# A nanobody against an XRE-family helix-turn-helix domain

The target is a DNA-binding transcriptional regulator from Sphingobacteriaceae with an XRE-family helix-turn-helix domain; the sequence may represent just one domain of the protein.

Target sequence: MKIGHRLKIIRVLRKIEPIVMAEKLSISESTYRRYERNESEPTLSILYKIAEVFEIKIADLLDDEMNISLPCLLVGKKT

Starting nanobody: QVQLQESGGGLVQPGGSLRLSCAASGSPVSRYNVGWYRQDPGKGRELVALILSSGELNYAGSVKGRFTISRDNAKNTVYLEMSSLKPEDTAVYYCNAVSESDSGRISDFWGQGTQVTVSS

Co-folded model of the target and the binder:
Amino acid sequence: MKIGHRLKIIRVLRKIEPIVMAEKLSISESTYRRYERNESEPTLSILYKIAEVFEIKIADLLDDEMNISLPCLLVGKKT
Amino acid sequence: QVQLQESGGGLVQPGGSLRLSCAASGSPVSRYNVGWYRQDPGKGRELVALILSSGELNYAGSVKGRFTISRDNAKNTVYLEMSSLKPEDTAVYYCNAVSESDSGRISDFWGQGTQVTVSS
Repeated sequence: MKIGHRLKIIRVLRKIEPIVMAEKLSISESTYRRYERNESEPTLSILYKIAEVFEIKIADLLDDEMNISLPCLLVGKKT
Repeated sequence: QVQLQESGGGLVQPGGSLRLSCAASGSPVSRYNVGWYRQDPGKGRELVALILSSGELNYAGSVKGRFTISRDNAKNTVYLEMSSLKPEDTAVYYCNAVSESDSGRISDFWGQGTQVTVSS
């Protein structure tokens, strides 16, 4: 699976808009969207930042299977 | 925009099978990424299975090989077929539909949940 499709899947599951990803990565939204469309490749440095934003290991970001537990959608509301 | 109604839960013995249904109305279910989540009392909702609008499927490791998610666009329904059920599968199961607009705005919708109990 190309990395761009996996980025989009995880971002949408975590309910993060592309503009928010771009802000967290200090890049333009256009640049981020090109990553998701596989029109450009993120550097390793950017991939580590993305893994940090998603709160996963970079190996899990590159895995072909979706074994990533989502944060509890209601956890933040309990505290 | 879309309304979801789960059904098919119930009491089943270990090793048994159930088929959950998530009937959608108000919008075609194929426009959404649809997931089944489950929740123990006092805990968060855990993703169990996901079918993307593209048709791509994903499963939690704890259910892979035992559960199957599918979509029937003619019936506007997403299914979770559960087999080899274990007591730890006991939970309320929720259907969730997520869409993204062209501008990147994300909307999500939840059903009311259906109880699955696996007990001897």

Residues are numbered sequentially along each chain, not by an antibody scheme. All structures and binding changes described here are computed, not measured.

The starting nanobody rests its CDR2 on hydrophobic target residues: Leu50 on Leu13, Leu52 on Ile9 and Asn58 on Met66. Framework Tyr37 lies against the target's Leu70. In CDR3, Glu100 and Asp108 form salt bridges with the target's Arg11 and Lys15, respectively. The binder's Ile106 packs against Val12, Lys15 and Ile16, and its Ser103 makes a backbone hydrogen bond to Arg33.

Each trial mutates the best design so far, called the incumbent, and is compared with it.

## Trial 1: E100P

For E100P, the computation gives weaker binding. In the incumbent, the binder's Glu100 pairs with Arg11 on a target helix. Proline has no charge to offer and constrains the CDR3 backbone, and either could explain why the variant has no reliable pose.

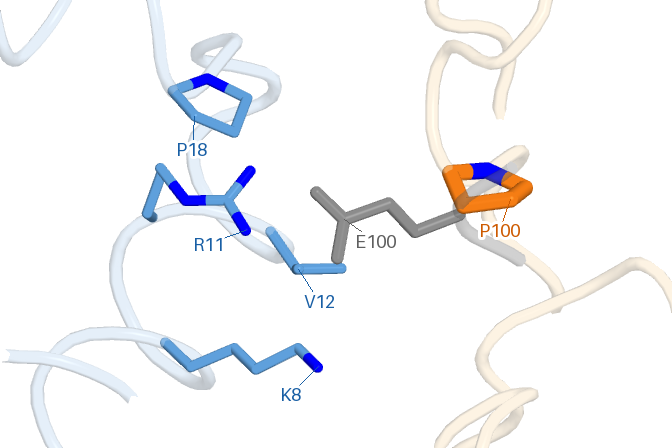
E100P near target Lys8, Arg11, Val12 and Pro18, with the old side chain gray, the new one orange and target residues blue. Here and below, any dashes link polar atoms that lie close in one sampled model; the discussion ignores those that don't recur across predictions.

## Trial 2: S103G

The S103G variant is predicted to lose affinity. Glycine could in principle keep the backbone hydrogen bond that Ser103 makes to the target's Arg33, yet the complex becomes uncertain. Added flexibility in CDR3 is a possible cause.

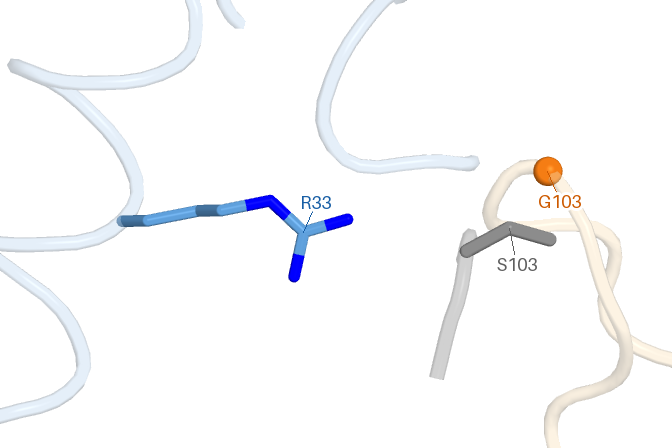
S103G overlaid on the incumbent's pose, beside target Arg33.

## Trial 3: G104H

Introducing G104H lowers the predicted affinity. The binder's Gly104 only grazes the target's Glu17, Pro18 and Arg33, and with histidine no convincing pose emerges. The loop may need glycine's small size or its backbone freedom.

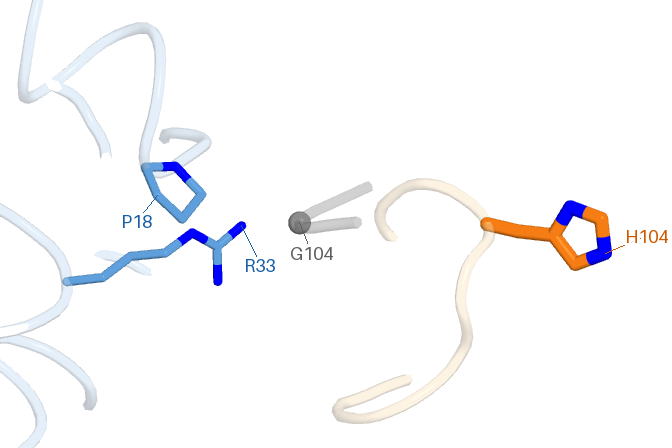
G104H overlaid on the incumbent's pose, near target Pro18 and Arg33.

## Trial 4: E100D

E100D is computed to be unfavorable for binding, and its placement on the target is unresolved. Aspartate keeps the negative charge but is one methylene shorter, which suggests that the salt bridge to the target's Arg11 depends on reach as well.

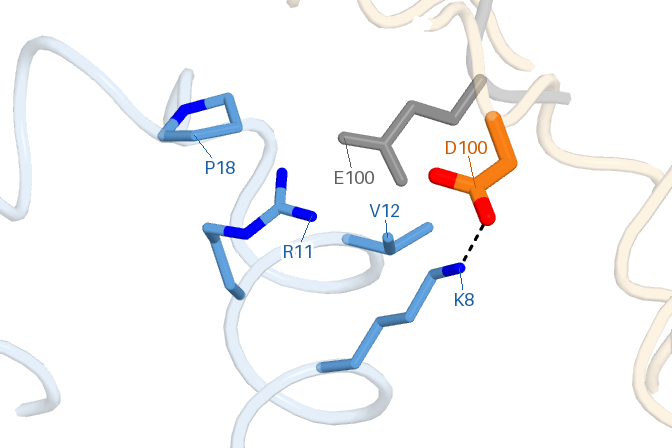
E100D near target Lys8, Arg11, Val12 and Pro18.

## Trial 5: N58L and S99T

Predicted affinity improves after N58L and S99T. Where the binder's Asn58 touched only Met66, Leu58 packs against the target's Met1, Ile9 and Met66. Framework Arg45 also gains a contact with the target's Val75. Neither serine nor threonine at CDR3 position 99 makes a lasting contact.

A nonpolar leucine suits these hydrophobic neighbors and is the likelier contributor, but neither mutation is tested alone. Both are carried forward in the new incumbent.

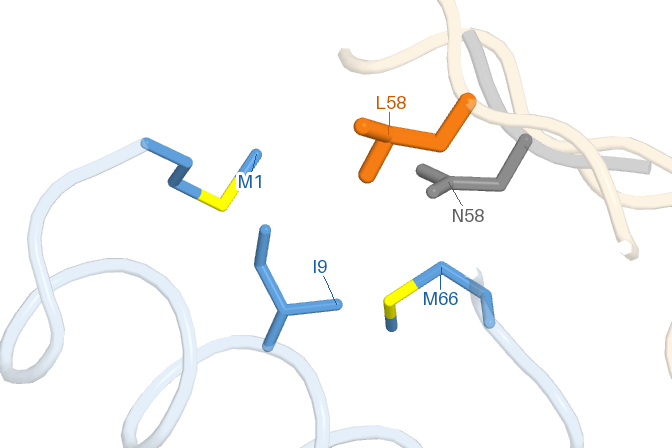
N58L among target Met1, Ile9 and Met66.

## Trial 6: L58N and I106S

With L58N and I106S, the modelled association seems to deteriorate sharply, leaving no dependable pose. Polar side chains replace both Leu58, which lay on the target's Met1, Ile9 and Met66, and Ile106, which lay on Val12, Lys15 and Ile16. Lost hydrophobic packing is a plausible cause, though the two effects cannot be separated.

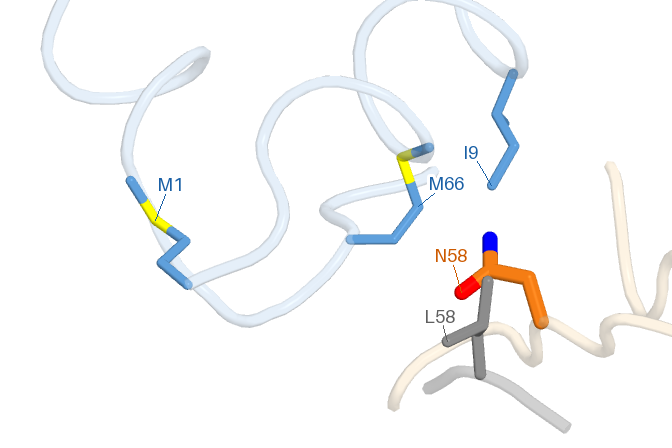
L58N near target Met1, Ile9 and Met66.

## Trial 7: G104R and D108R

For G104R with D108R, the computation gives much weaker binding and no settled complex. One arginine replaces the glycine near the target's Arg33, and the other replaces the aspartate paired with its Lys15. Either could be repelled by this basic surface.

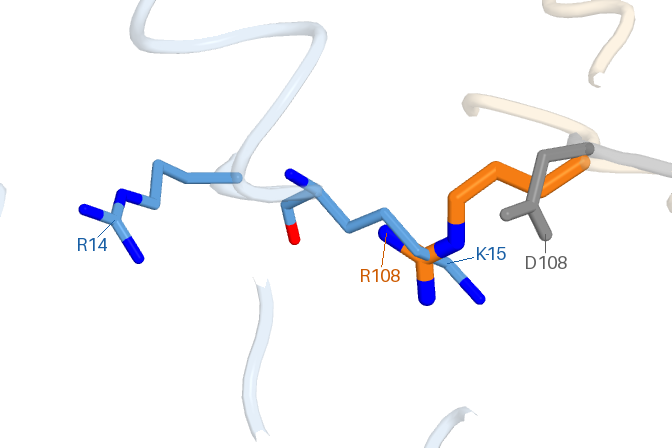
D108R overlaid on the incumbent's pose, near target Arg14 and Lys15.

## Trial 8: Y59M and D108R

The variant with Y59M and D108R is expected to lose much of its affinity, and its pose is uncertain. In the incumbent, Tyr59 of CDR2 forms a backbone-to-backbone hydrogen bond with the target's Met66, which methionine could also make. Suspicion therefore falls on the charge reversal opposite the target's Lys15, although this trial does not isolate it.

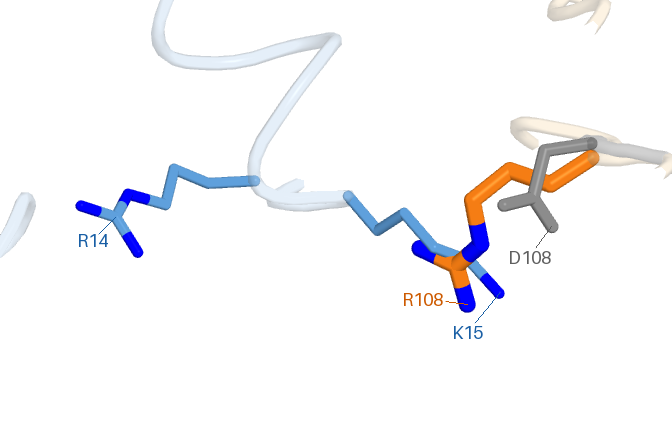
D108R superposed on the incumbent's pose, with target Arg14 and Lys15.

## Trial 9: S103P

Introducing S103P greatly reduces the predicted affinity. In this incumbent Ser103 only brushes the target's Arg33, so lost contact hardly explains why no credible pose remains. Since flexible glycine and rigid proline both fare poorly, serine may help maintain the shape of CDR3.

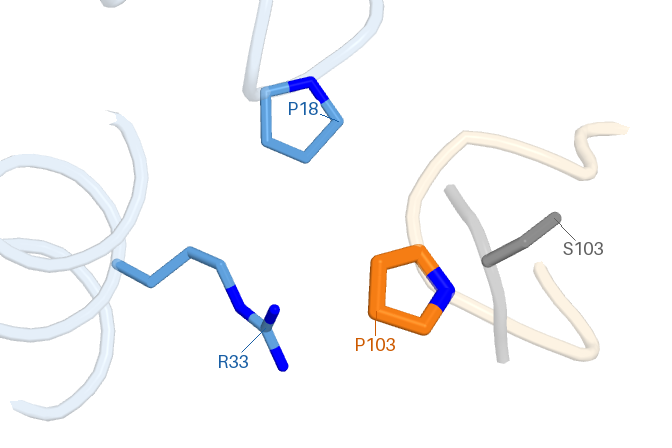
S103P near target Pro18 and Arg33.

## Trial 10: E100P and G104W

E100P with G104W is computed to be strongly unfavorable, and the binder cannot be placed reliably. Proline removes the carboxylate that meets the target's Arg11, while tryptophan adds bulk near its Glu17, Pro18 and Arg33. E100P is already detrimental alone, so tryptophan's share is unknown.

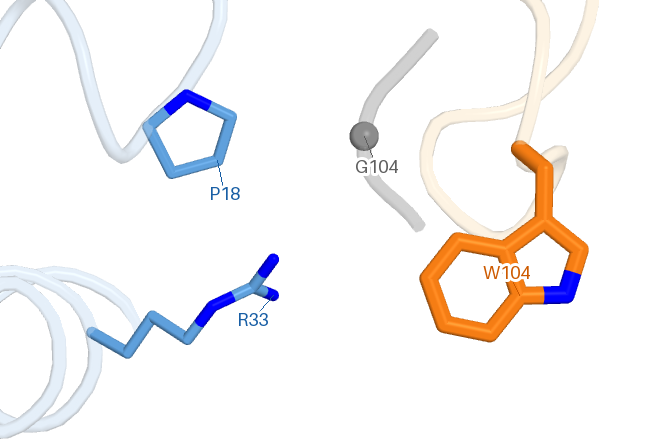
G104W overlaid on the incumbent's pose, near target Pro18 and Arg33.

## Trial 11: E100Y

Predicted affinity falls steeply after E100Y, with no trustworthy pose. Tyrosine is long and can form hydrogen bonds, but it cannot replace the salt bridge to the target's Arg11. Length without charge appears insufficient.

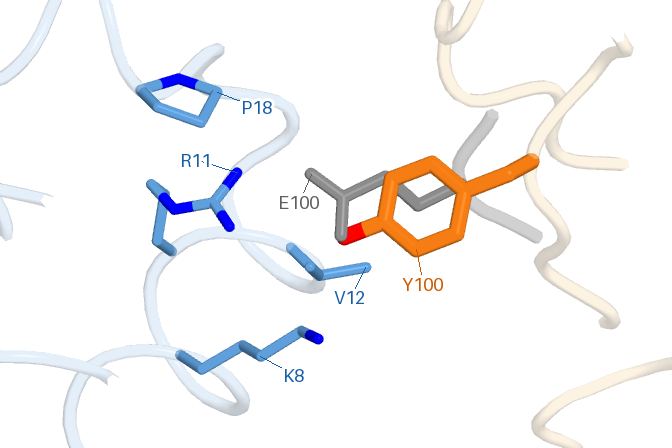
E100Y overlaid on the incumbent's pose, near target Lys8, Arg11, Val12 and Pro18.

## Trial 12: D108S

With D108S, the modelled association seems to weaken greatly, and the pose becomes unclear. The binder's Asp108 both packs against the target's Lys15 and pairs with its charge. Serine is small and neutral, so losing the acid appears costly even without the repulsion an arginine would bring.

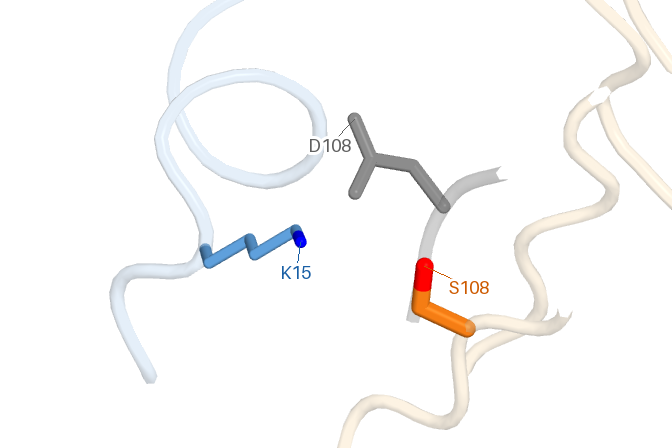
D108S beside target Lys15.

## Trial 13: E100Y and G104A

For E100Y with G104A, the computation gives far weaker binding and no well-defined complex. The acid facing the target's Arg11 is lost, and a methyl group is added near its Glu17, Pro18 and Arg33. Because E100Y alone also causes a large drop, little can be concluded about alanine.

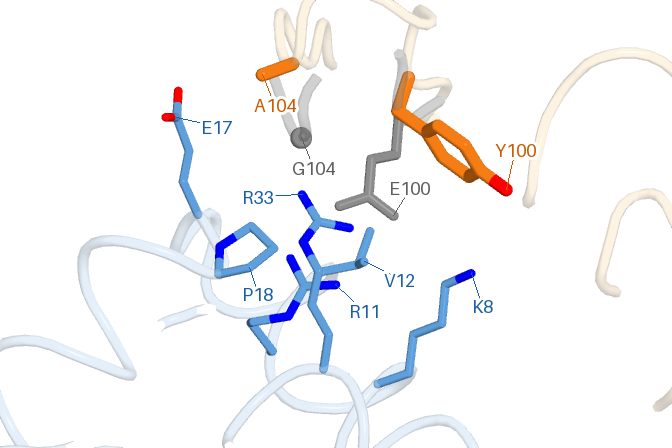
E100Y and G104A overlaid on the incumbent's pose, with target Lys8, Arg11, Val12, Glu17, Pro18 and Arg33.

## Trial 14: E100D

The E100D variant, now carrying Leu58 and Thr99, is predicted to lose affinity heavily. Again it has no reliable pose. The added CDR2 packing apparently cannot make up for shortening the side chain that reaches the target's Arg11.

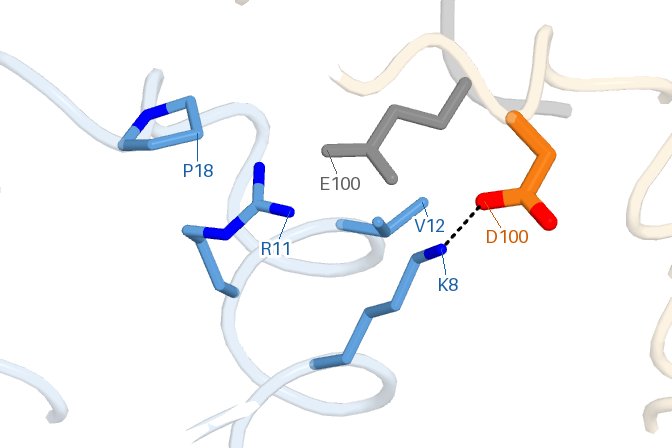
E100D with target Lys8, Arg11, Val12 and Pro18.

## Trial 15: P28S and E100P

Introducing P28S and E100P markedly decreases the predicted affinity and leaves the binding mode undetermined. Pro28 in CDR1 has no persistent target contact. Removing Glu100, the partner of the target's Arg11, is the likelier cause, but the effect of P28S alone is unknown.

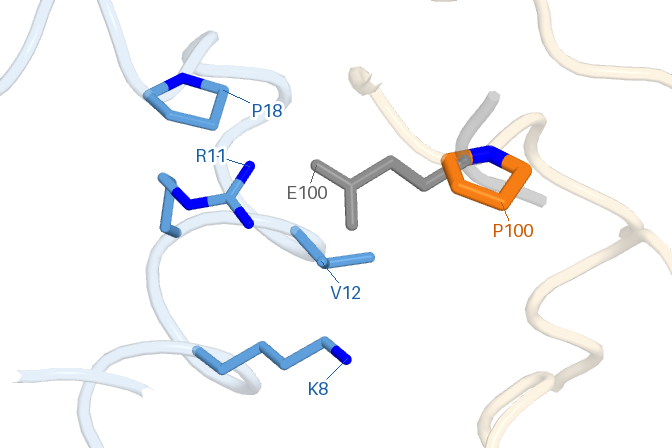
E100P with target Lys8, Arg11, Val12 and Pro18.

## Trial 16: N33W

N33W is computed to be strongly favorable. Asn33 in CDR1 makes no lasting contact, whereas Trp33 packs against Lys8, Ile9 and Val12 on the target helix. The broad indole ring probably covers nonpolar surface that asparagine leaves unused, including the aliphatic stem of the lysine.

Elsewhere, the binder's Glu100 gains a salt bridge to Lys8 and its Leu58 reaches Ile68, while its Arg45 loses the packing on Val75. This single mutation is carried forward, and the variant becomes the incumbent.

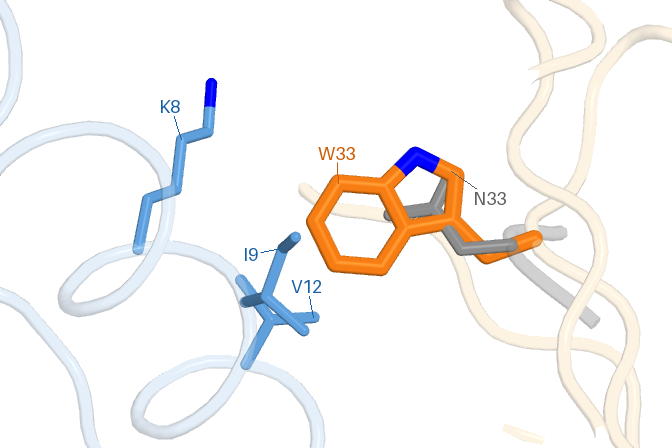
N33W beside target Lys8, Ile9 and Val12.

## Trial 17: G104T

Predicted affinity is reduced after G104T. Glycine's glancing contacts with the target's Glu17, Pro18 and Arg33 disappear, threonine makes no steady ones, and the pose shifts. The binder's Asp102 gains a salt bridge to Arg33 and its Glu100 now packs on Val12. However, Glu100 loses its bridge to Arg11, and the binder's Val98 comes off Val12.

The branched side chain probably reshapes CDR3, trading existing contacts for less useful ones.

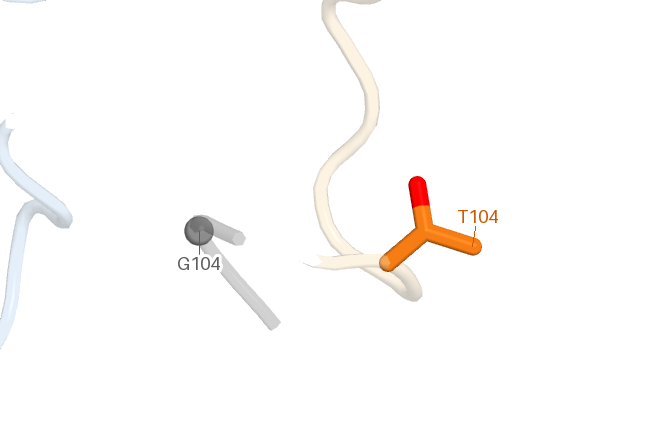
G104T, with the old binder laid onto the new pose and no target residue near enough to draw.

## Trial 18: Y59I

With Y59I, the modelled association seems to hold. In the incumbent, Tyr59 forms a backbone-to-backbone hydrogen bond with the target's Ile68, while Ile59 only skims Asn67 and Ile68. The contacts do not explain why losing this bond costs so little. The mutation is not carried forward.

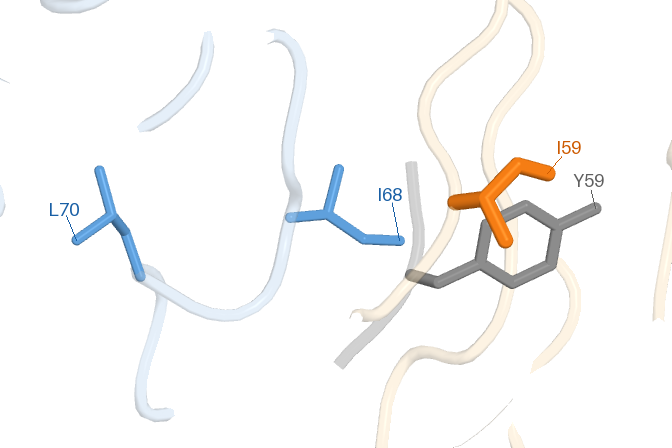
Y59I near target Ile68 and Leu70.

## The final design

The best design is that of trial 16, which carries N33W, N58L and S99T. It is predicted to bind far better than the starting nanobody, and its interface is modelled with confidence.

Final sequence: QVQLQESGGGLVQPGGSLRLSCAASGSPVSRYWVGWYRQDPGKGRELVALILSSGELLYAGSVKGRFTISRDNAKNTVYLEMSSLKPEDTAVYYCNAVTESDSGRISDFWGQGTQVTVSS

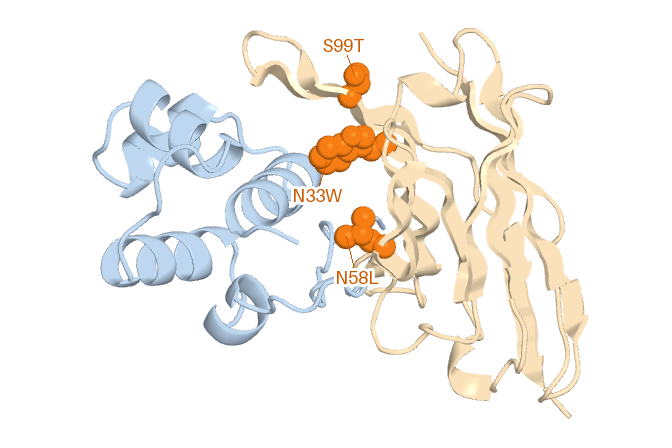
The final complex, with the target pale blue, the binder pale orange and side chains that differ from the start as orange spheres.

## What the target wants from a binder

The predictions favor hydrophobic cover on the target helix bearing Ile9, Val12 and Leu13. A large aromatic at binder position 33 gives the clearest gain. Around it, Leu50, Leu52, Leu58 and Val98 supply aliphatic packing, and Ile106 extends this to the target's Lys15 and Ile16. The evidence for Leu58 and Ile106 comes only from paired mutations, and the other three are untested.

They also favor acids opposite the target's basic residues: glutamate at 100, long enough to reach Lys8 and Arg11, and aspartate at 108 for Lys15. Ser103 and Gly104 are best retained, probably to preserve the shape of CDR3.

At the periphery, framework Tyr37, Gly42 and Arg45 meet the target's tail at Val75, Lys77 and Lys78, and Glu56 of CDR2 hydrogen-bonds to His5; none of these positions is varied. Position 59 accepts isoleucine about as well as tyrosine.

The changes to avoid, on these predictions, are shortening or neutralizing Glu100, removing or reversing the charge of Asp108, placing glycine or proline at 103, and adding bulk at 104.